Design review of a minibinder against a GntR family transcriptional regulator

An arginine on one of the target's helices stood out at this site, because both helices of the starting minibinder met it. The target was a GntR family transcriptional regulator from Thermotogota, possibly a single domain of the full protein. All structures and binding changes described here were computed from predicted interfaces, and none was measured.

Target sequence: MLQPVEKHSGVPAYVQIIHMIKKEILMGNMTESSRLPPVRELAAIFEVNINTVLKALDKMSQEEIVQSEQGVGYFIRKTQDVNREAMPVLGEAIRKLKQYGIGLEMTKLLLDELWRTDP

Starting binder, 66 residues: SLEFLSEEELFNAIEFQAAKDFQRIRRRERGVSEDDEDYDDDDGMSNEENMREFNEYLERVLRRYQ

Computed backbone of the complex, before any changes:
């Protein structure tokens, strides 16, 4: 869900915008060829200056996450690298961890450890 | 393609280009590089002021390139 950036988070606003859009793509809420809202609408949604929106769009275009089509707007590119089957696996694991009373911070620590040491 | 754009799509395309030009003009006026304009705590311009100035610029663009 797109929402205003956190003004005092220590993360630059344009980075927050990029993260939110990437999340919507991973969750399946934005798909290939979906058109992003116009620049003024994005600025209003995120509560940022026009310049910040343009920087986020430019960075995402450089990463080939979005593409400008002849000035009509930015569209989501086909993301063949996204493995949609991984999201249900992660969701089920989190559900089970919550059942055992394991919170977010402990989950992060466990993920760090397991990812580095190879399951 | 540009075969048939809705009025909204055409306006959005003009708006997008105007936003890029607006950013370029402001940076040139300030003598700043491309990558340090998105942090403007000392600029004194709120998001509302930024939007108002952009809307005024956009209106001039629309009148000039009808």
């Amino acid at each position: 869900m797109l929402q205003p950036v956190e003004k005092h988070s220590g993360v630059p606003a344009y980075v927050q915008i990029i993260h939110m859009i990437k999340k919507e793509i991973l969750m399946g809420n934005m798909t290939e060829s979906s058109r992003l809202p116009p620049v003024r609408e994005l600025a209003a949604i995120f509560e940022v200056n026009i310049n910040t929106v343009l920087k986020a769009l430019d960075k995402m275009s450089q990463e080939e996450i979005v593409q400008s089509e002849q000035g009509v707007g930015y569209f989501i590119r086909k993301t063949q690298d996204v493995n949609r089957e991984a999201m249900p696996v992660l969701g089920e694991a989190i559900r089970k961890l919550k059942q055992y009373g394991i919170g977010l911070e402990m989950t992060k620590l466990l993920l760090d450890e397991l990812w580095r040491t190879d399951p | 393609s540009l075969e048939f754009l809705s009025e909204e799509e055409l306006f959005n395309a003009i708006e997008f280009q105007a936003a890029k030009d607006f950013q370029r003009i402001r940076r040139r006026e300030r003598g700043v590089s491309e990558d340090d304009e998105d942090y403007d705590d000392d600029d004194g311009m709120s998001n509302e002021e930024n939007m108002r100035e952009f809307n005024e610029y956009l209106e001039r663009v629309l009148r000039r390139y009808q």

That arginine, target R40, was surrounded by the binder's F11, E15, M51, F54 and N55. The binder's first helix also lay against target P38, V39, L54, V72 and Y74, while its second met the target stretch from E47 to I50. Each mutant was made from the running best and compared with it.

1. With F16L, the modelled complex seemed more tightly bound. On the binder's first helix, phenylalanine had touched target V39 and Y74, and leucine kept only Y74. Binder E15 traded a hydrogen bond to the backbone of target V39 for packing against it, and binder E9 reached target V72. The smaller hydrophobic side chain may have let the helix settle differently. This mutant became the running best.

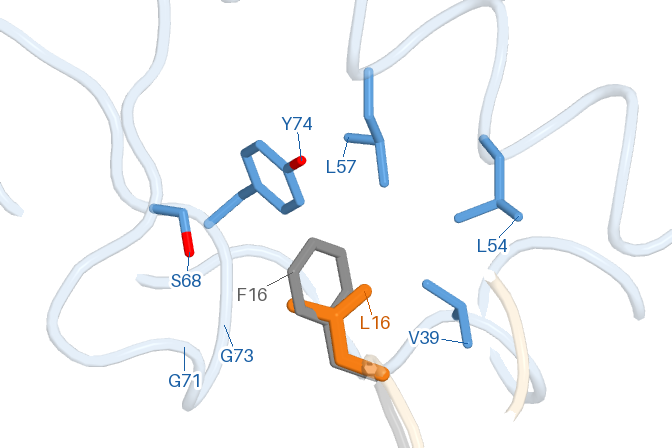
F16L is shown near target V39 and Y74, with the old side chain gray, the new one orange and target residues blue. Each close-up shows one of several predicted models, with close polar atoms joined by dashes; the description keeps to bonds found in a majority of the models.

2. The predicted consequence of Q23R/M51F was weakened binding. On the first helix, arginine kept glutamine's contacts with target N51 and L54 and added a salt bridge to target D58. On the second, phenylalanine stayed against target R40 but lost methionine's contact with target I50. The rigid ring may have fitted less well, though neither substitution was tested alone. Both were dropped.

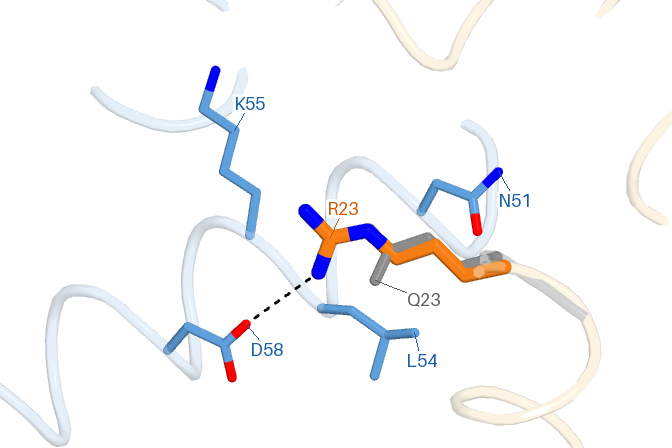
Q23R is shown with target N51, L54, K55 and D58.

3. Against the target, A13V/L16Y/A19Q/F54Y made for a far worse binder in the prediction. The original residues had rested on target V72, Y74, L54 and the R40 and I50 pair, respectively. Every replacement was larger, and most added a polar group, so crowding was plausible. The mutant could not be placed reliably, leaving the cause unresolved.

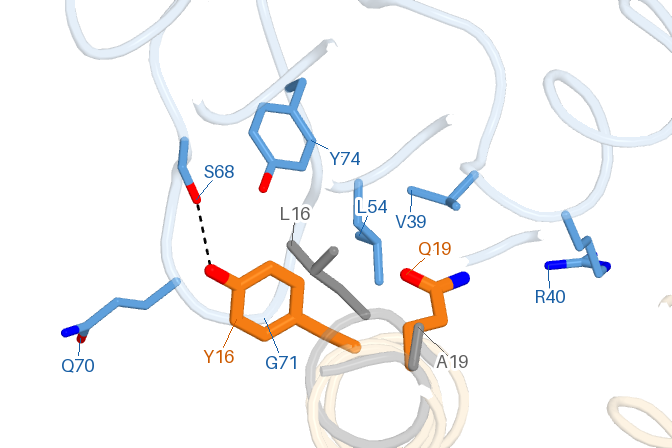
L16Y and A19Q are shown with target V39, R40, L54 and Y74.

4. The N12L/N47S mutant's computed affinity seemed higher than that of the running best. On the first helix, N12 had only grazed the target, whereas leucine packed against target P38 and V72, a nonpolar surface that probably suited it. On the second, serine kept contact with target E47 and V48 without asparagine's hydrogen bonds to the target backbone. Credit could not be divided, and both substitutions were carried forward.

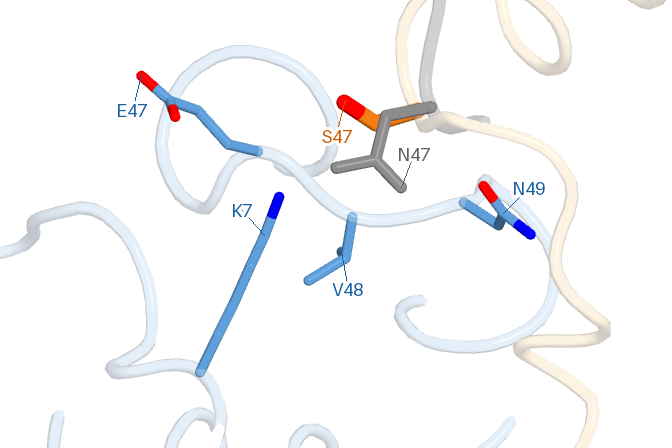
N47S is shown with target E47, V48 and N49.

5. Next came A19I/S47N/N50D/M51L. Predicted binding was greatly diminished, and no trustworthy complex emerged. Binder A19 had touched target L54, binder N50 had hydrogen-bonded to the backbone of target I50, and binder M51 had lain against target R40. Isoleucine may have been too bulky, or aspartate may have lacked a needed hydrogen-bond donor. Asparagine at binder position 47 had been accommodated earlier.

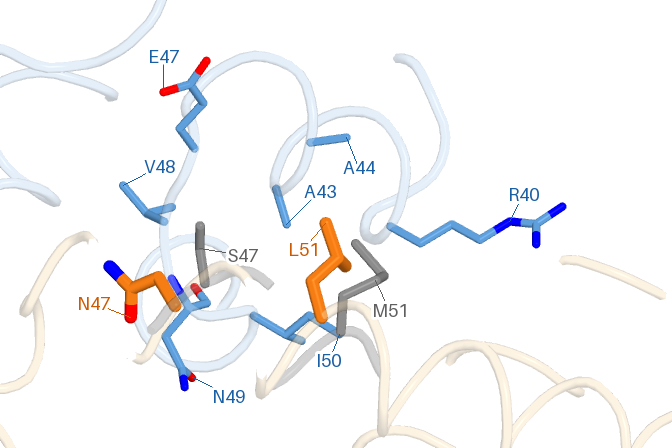
M51L and S47N are shown with target R40, A43, E47 and V48.

6. The Q23M/D42E mutant roughly kept its predicted affinity. In the binder's connecting loop, D42 had scarcely reached the target. The longer glutamate formed a salt bridge with target K7, packed against target V48 and N49, and hydrogen-bonded to target N49 and T52. Methionine preserved glutamine's packing but lost its hydrogen bond to the backbone of target N51. A gain and a loss may have cancelled, and the running best stood.

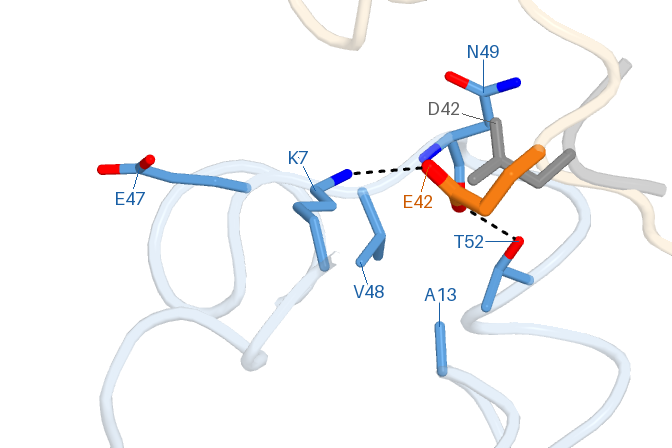
D42E is shown with target K7, V48, N49 and T52.

7. With M51W/N55W, the modelled complex seemed much more loosely bound. Both second-helix residues had engaged target R40, methionine by packing and asparagine by a hydrogen bond. Tryptophan can stack on arginine, but two such rings a helical turn apart may have overfilled the space. There was no dependable structure to confirm this.

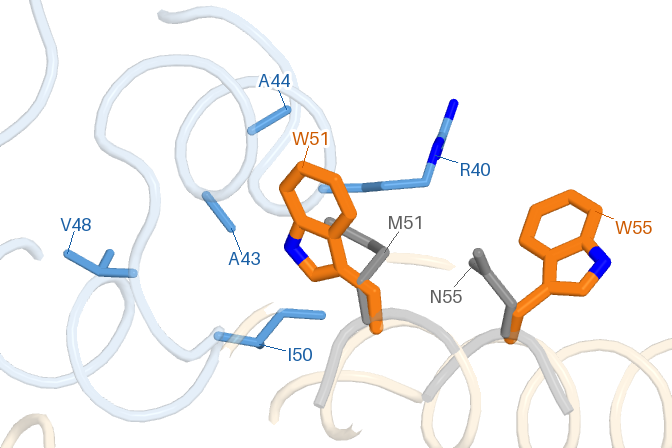
M51W and N55W are shown with target R40, A43 and I50.

8. The expected consequence of R26Q/E37W/D42E/M45Q was strengthened binding. On the first helix, Q26 hydrogen-bonded to target N51, which arginine had only brushed. In the loop, W37 gave up glutamate's salt bridge to target K59 but spread across target K55, D58 and K59, keeping its backbone hydrogen bond to K55. Binder E42 again engaged target K7, V48, N49 and T52, while position 45 stayed marginal. The loop was plausibly better anchored, although no one substitution could be credited. All four were carried forward.

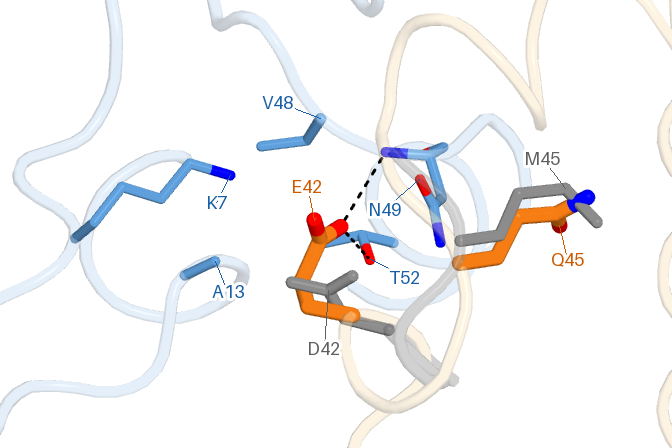
D42E and M45Q are shown with target K7, V48, N49 and T52.

9. F4G made for an essentially unchanged binder in the model. Neither phenylalanine nor glycine made lasting contact with the target from this spot near the binder's N-terminus, which probably explained the indifference. The running best retained F4.

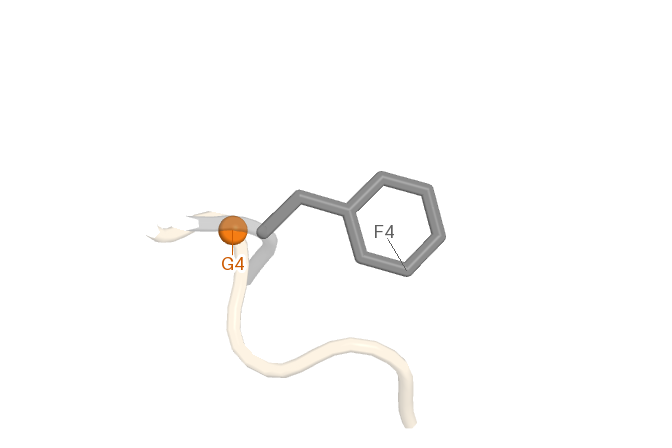
F4G is shown with no target residue close enough to be drawn.

10. The L16E/Q45D mutant's predicted affinity was far below that of the running best, and its placement was uncertain. Binder L16 had nestled against target G71 and Y74, while binder Q45 had hardly met target N49. Putting a charge into leucine's packing site seemed the likelier problem, since a carboxylate is costly to remove from water.

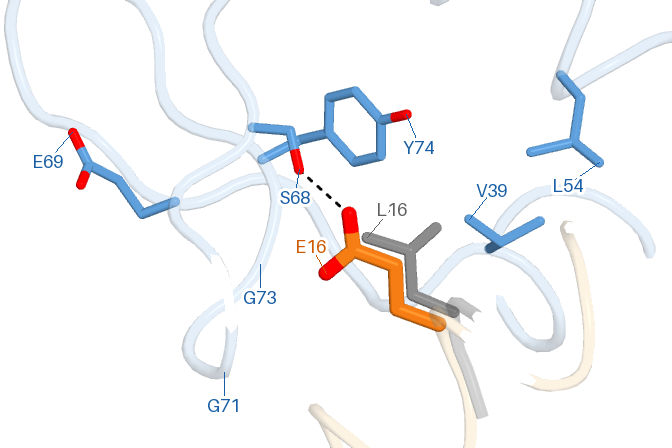
L16E is shown with target V39, G71 and Y74.

11. Here L5M/A19I/R30Q/W37F was examined. Computed binding fell sharply, with no credible bound arrangement. Binder L5 had touched target V72, binder A19 had touched target L54, and binder W37 had covered target K55, D58 and K59. Binder R30 had been peripheral. Every mutant that enlarged A19 fared badly, suggesting a tight space, but each carried other substitutions too.

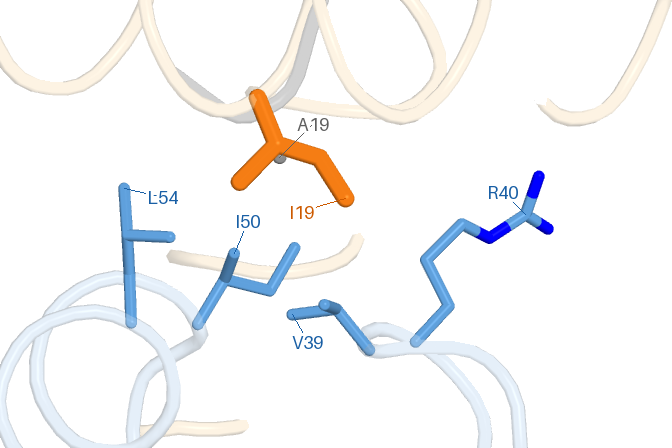
A19I is shown with target V39, R40, I50 and L54.

12. The E42D/Q45M/N50Y/M51L mutant lost much of its predicted affinity, and its contacts could not be read with confidence. Aspartate at binder position 42 had earlier fallen short of target K7. Tyrosine removed the amide that had bonded to the backbone of target I50, and leucine put a branched side chain where methionine had met target R40 and A43. Any of these might have contributed.

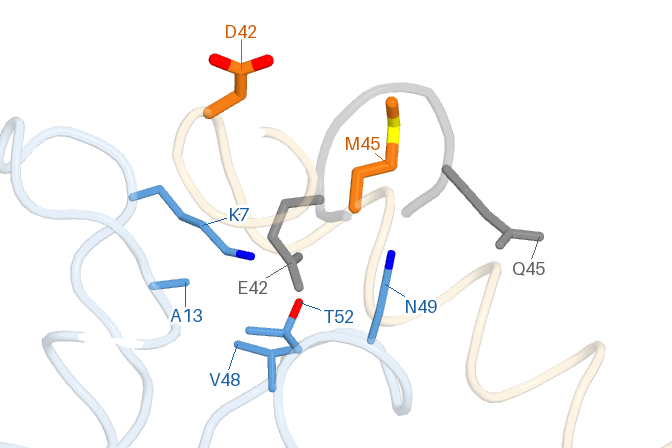
E42D and Q45M are shown near target K7, N49 and T52, with the mutant laid onto the earlier design's pose.

13. With Y39L, the modelled complex seemed more loosely bound. The backbone of this loop tyrosine had hydrogen-bonded to target K55, whereas leucine made no persistent contact. Binder D41 also lost its packing against target N51, and binder E42 lost its hold on target K7 and V48. Since the tyrosine's own bond came from its backbone, its ring may have served to shape the loop.

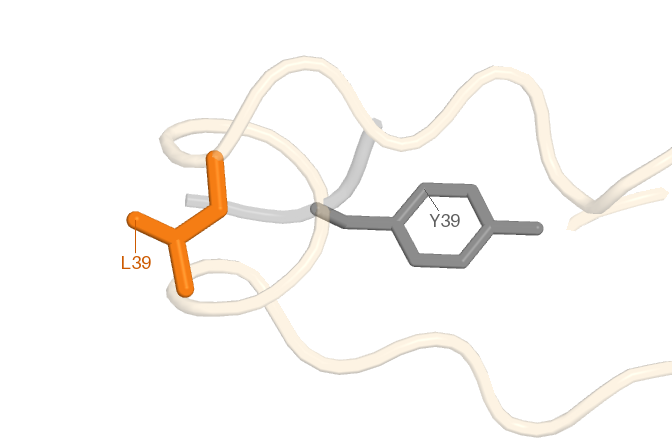
Y39L is shown with the old binder laid onto the new pose and no target residue close enough to be drawn.

14. The predicted consequence of L12Y/K20L was greatly weakened binding. On the first helix, tyrosine kept leucine's contact with target P38 but exchanged target V72 for R35. Binder position 20 touched target L54 as either lysine or leucine, and binder D41 lost a backbone hydrogen bond to target N49. The larger ring may have fitted poorly, but these modest shifts did not explain so large a drop.

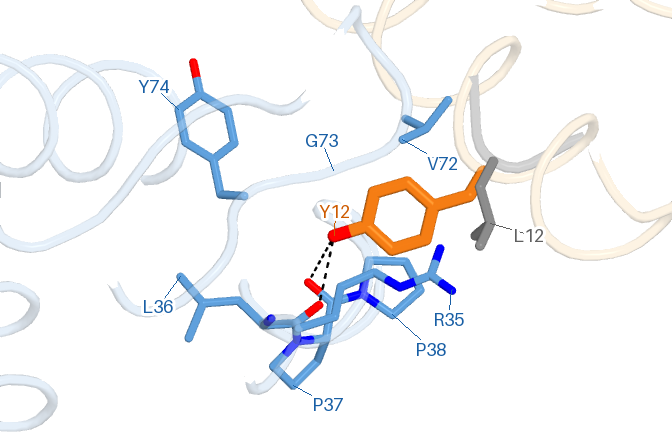
L12Y is shown with target R35, P38 and V72.

15. Against the target, L5A/E9N/E15L/N50D made for a far worse predicted binder, with no reliable structure of the complex. Binder E15 had packed against target V39 and R40 and formed a salt bridge with that arginine, which leucine could not supply. L5A shortened a side chain that had reached target V72, and N50D again replaced the amide bonded to target I50. The lost charge pair was one plausible cause among several.

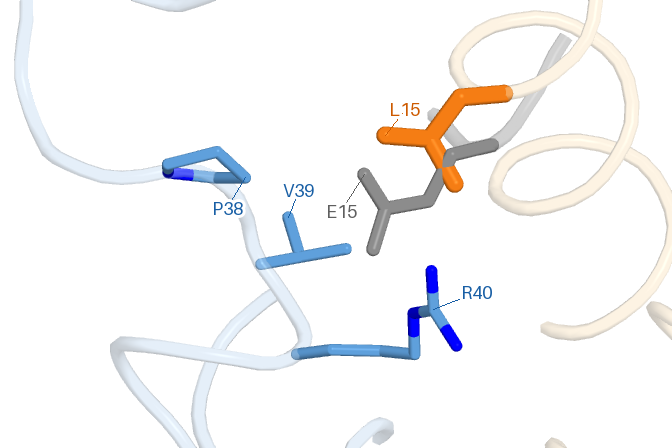
E15L is shown near target P38, V39 and R40, with the mutant laid onto the earlier design's pose.

16. The L16K/L58E mutant's computed affinity seemed much lower than that of the running best. Binder L16 had lain against target G71 and Y74, and second-helix L58 against target R40. Both became charged, and the model settled on no convincing complex. Together with mutant 10, this suggested that position 16 disfavored either charge, though neither was tested alone.

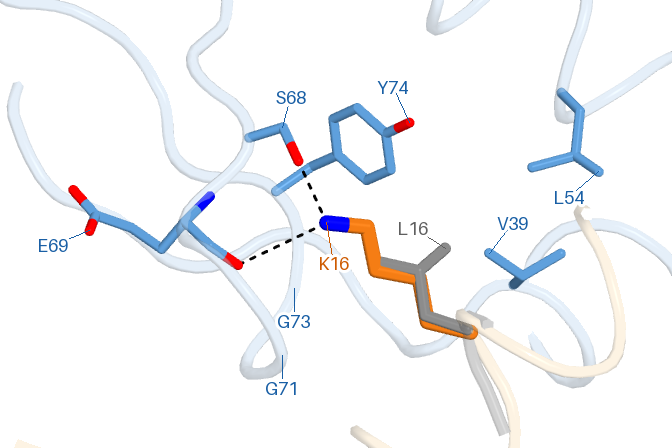
L16K is shown with target V39, G71 and Y74.

17. Next came E9T/N55Q. Predicted binding was greatly diminished. Binder position 9 only skimmed target V72 before and after, but glutamine at position 55 lost asparagine's hydrogen bond to target R40. Binder L5 and L12 also left target V72, and binder E15 stopped packing against target V39. The longer amide may have been misplaced, or the branched threonine may have disturbed the first helix.

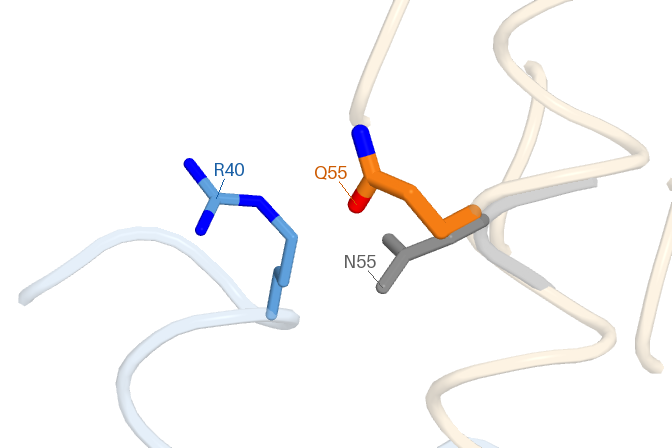
N55Q is shown with target R40.

18. The L16M/E42V mutant lost affinity in the prediction. Methionine kept leucine's contact with target Y74 and traded target G71 for V39. Valine kept none of glutamate's contacts with target K7, V48, N49 and T52, and binder Q26 lost its hydrogen bond to target N51. Loss of the loop's polar anchor seemed the likelier cause, although methionine could not be cleared.

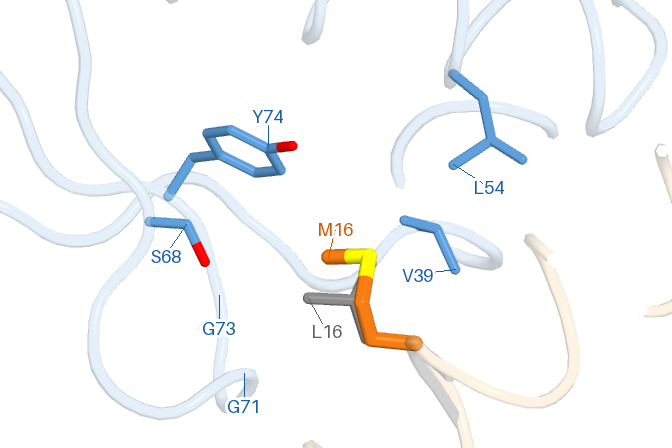
L16M is shown with target V39, G71 and Y74.

19. With E42L, the modelled complex seemed less tightly bound. Leucine merely brushed target A13, N49 and T52, and glutamate's salt bridge to target K7, hydrogen bonds and packing were gone. This lone substitution suggested that the polar patch needed a partner for its charge and hydrogen bonds, which nonpolar bulk could not replace.

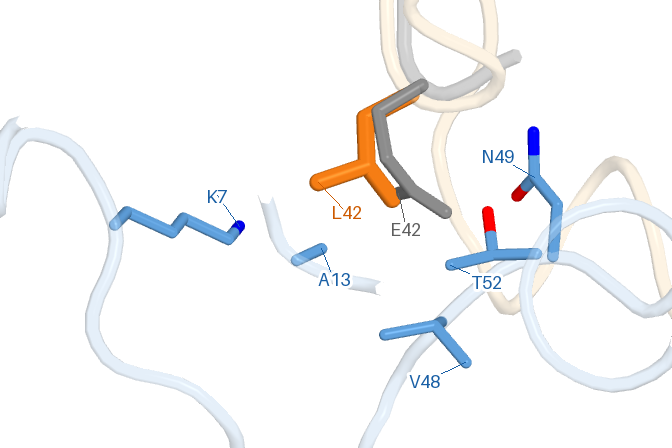
E42L is shown with target K7, A13, N49 and T52.

The best design overall was mutant 8, carrying N12L/F16L/R26Q/E37W/D42E/M45Q/N47S relative to the start. It was predicted to bind far better than the starting binder, and its interface was modelled with confidence.

Final binder: SLEFLSEEELFLAIELQAAKDFQRIQRRERGVSEDDWDYDDEDGQSSEENMREFNEYLERVLRRYQ

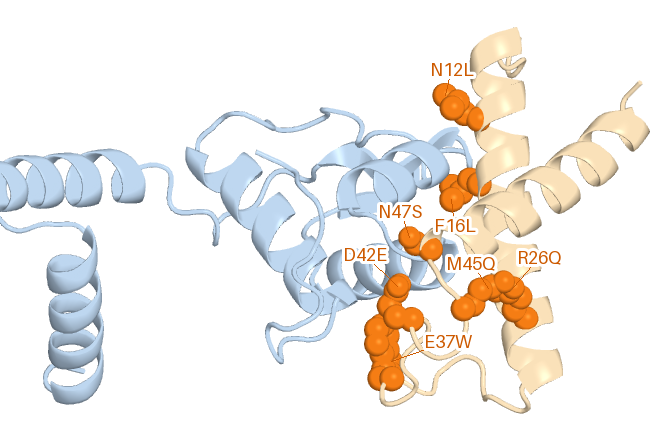
The whole final complex is shown with the target pale blue, the binder pale orange and side chains that differ from the start as orange spheres.

The predictions favored medium-sized hydrophobic side chains on the first helix: leucine at binder position 12 against target P38 and V72, and leucine at 16 against target G71 and Y74. Only F16L was shown to help on its own. Around target R40, they favored keeping the binder's acidic E15, hydrogen-bonding N55 and nonpolar M51, F54 and L58. The best design also had a small A19 against target L54, amides at 23 and 26 for target N51, and asparagine at 50 for the backbone of target I50.

In the binder's loop, the predictions favored glutamate at 42 to reach target K7, N49 and T52, and tyrosine at 39, apparently as a support. Leucine alone at either position weakened predicted binding. Tryptophan at 37, lying across target K55, D58 and K59, belonged to a favorable combination. On the less certain evidence of combined substitutions, the predictions argued against charge at binder position 16, extra bulk at 12 or 19, and replacing N50 or the binder residues packed and bonded around target R40.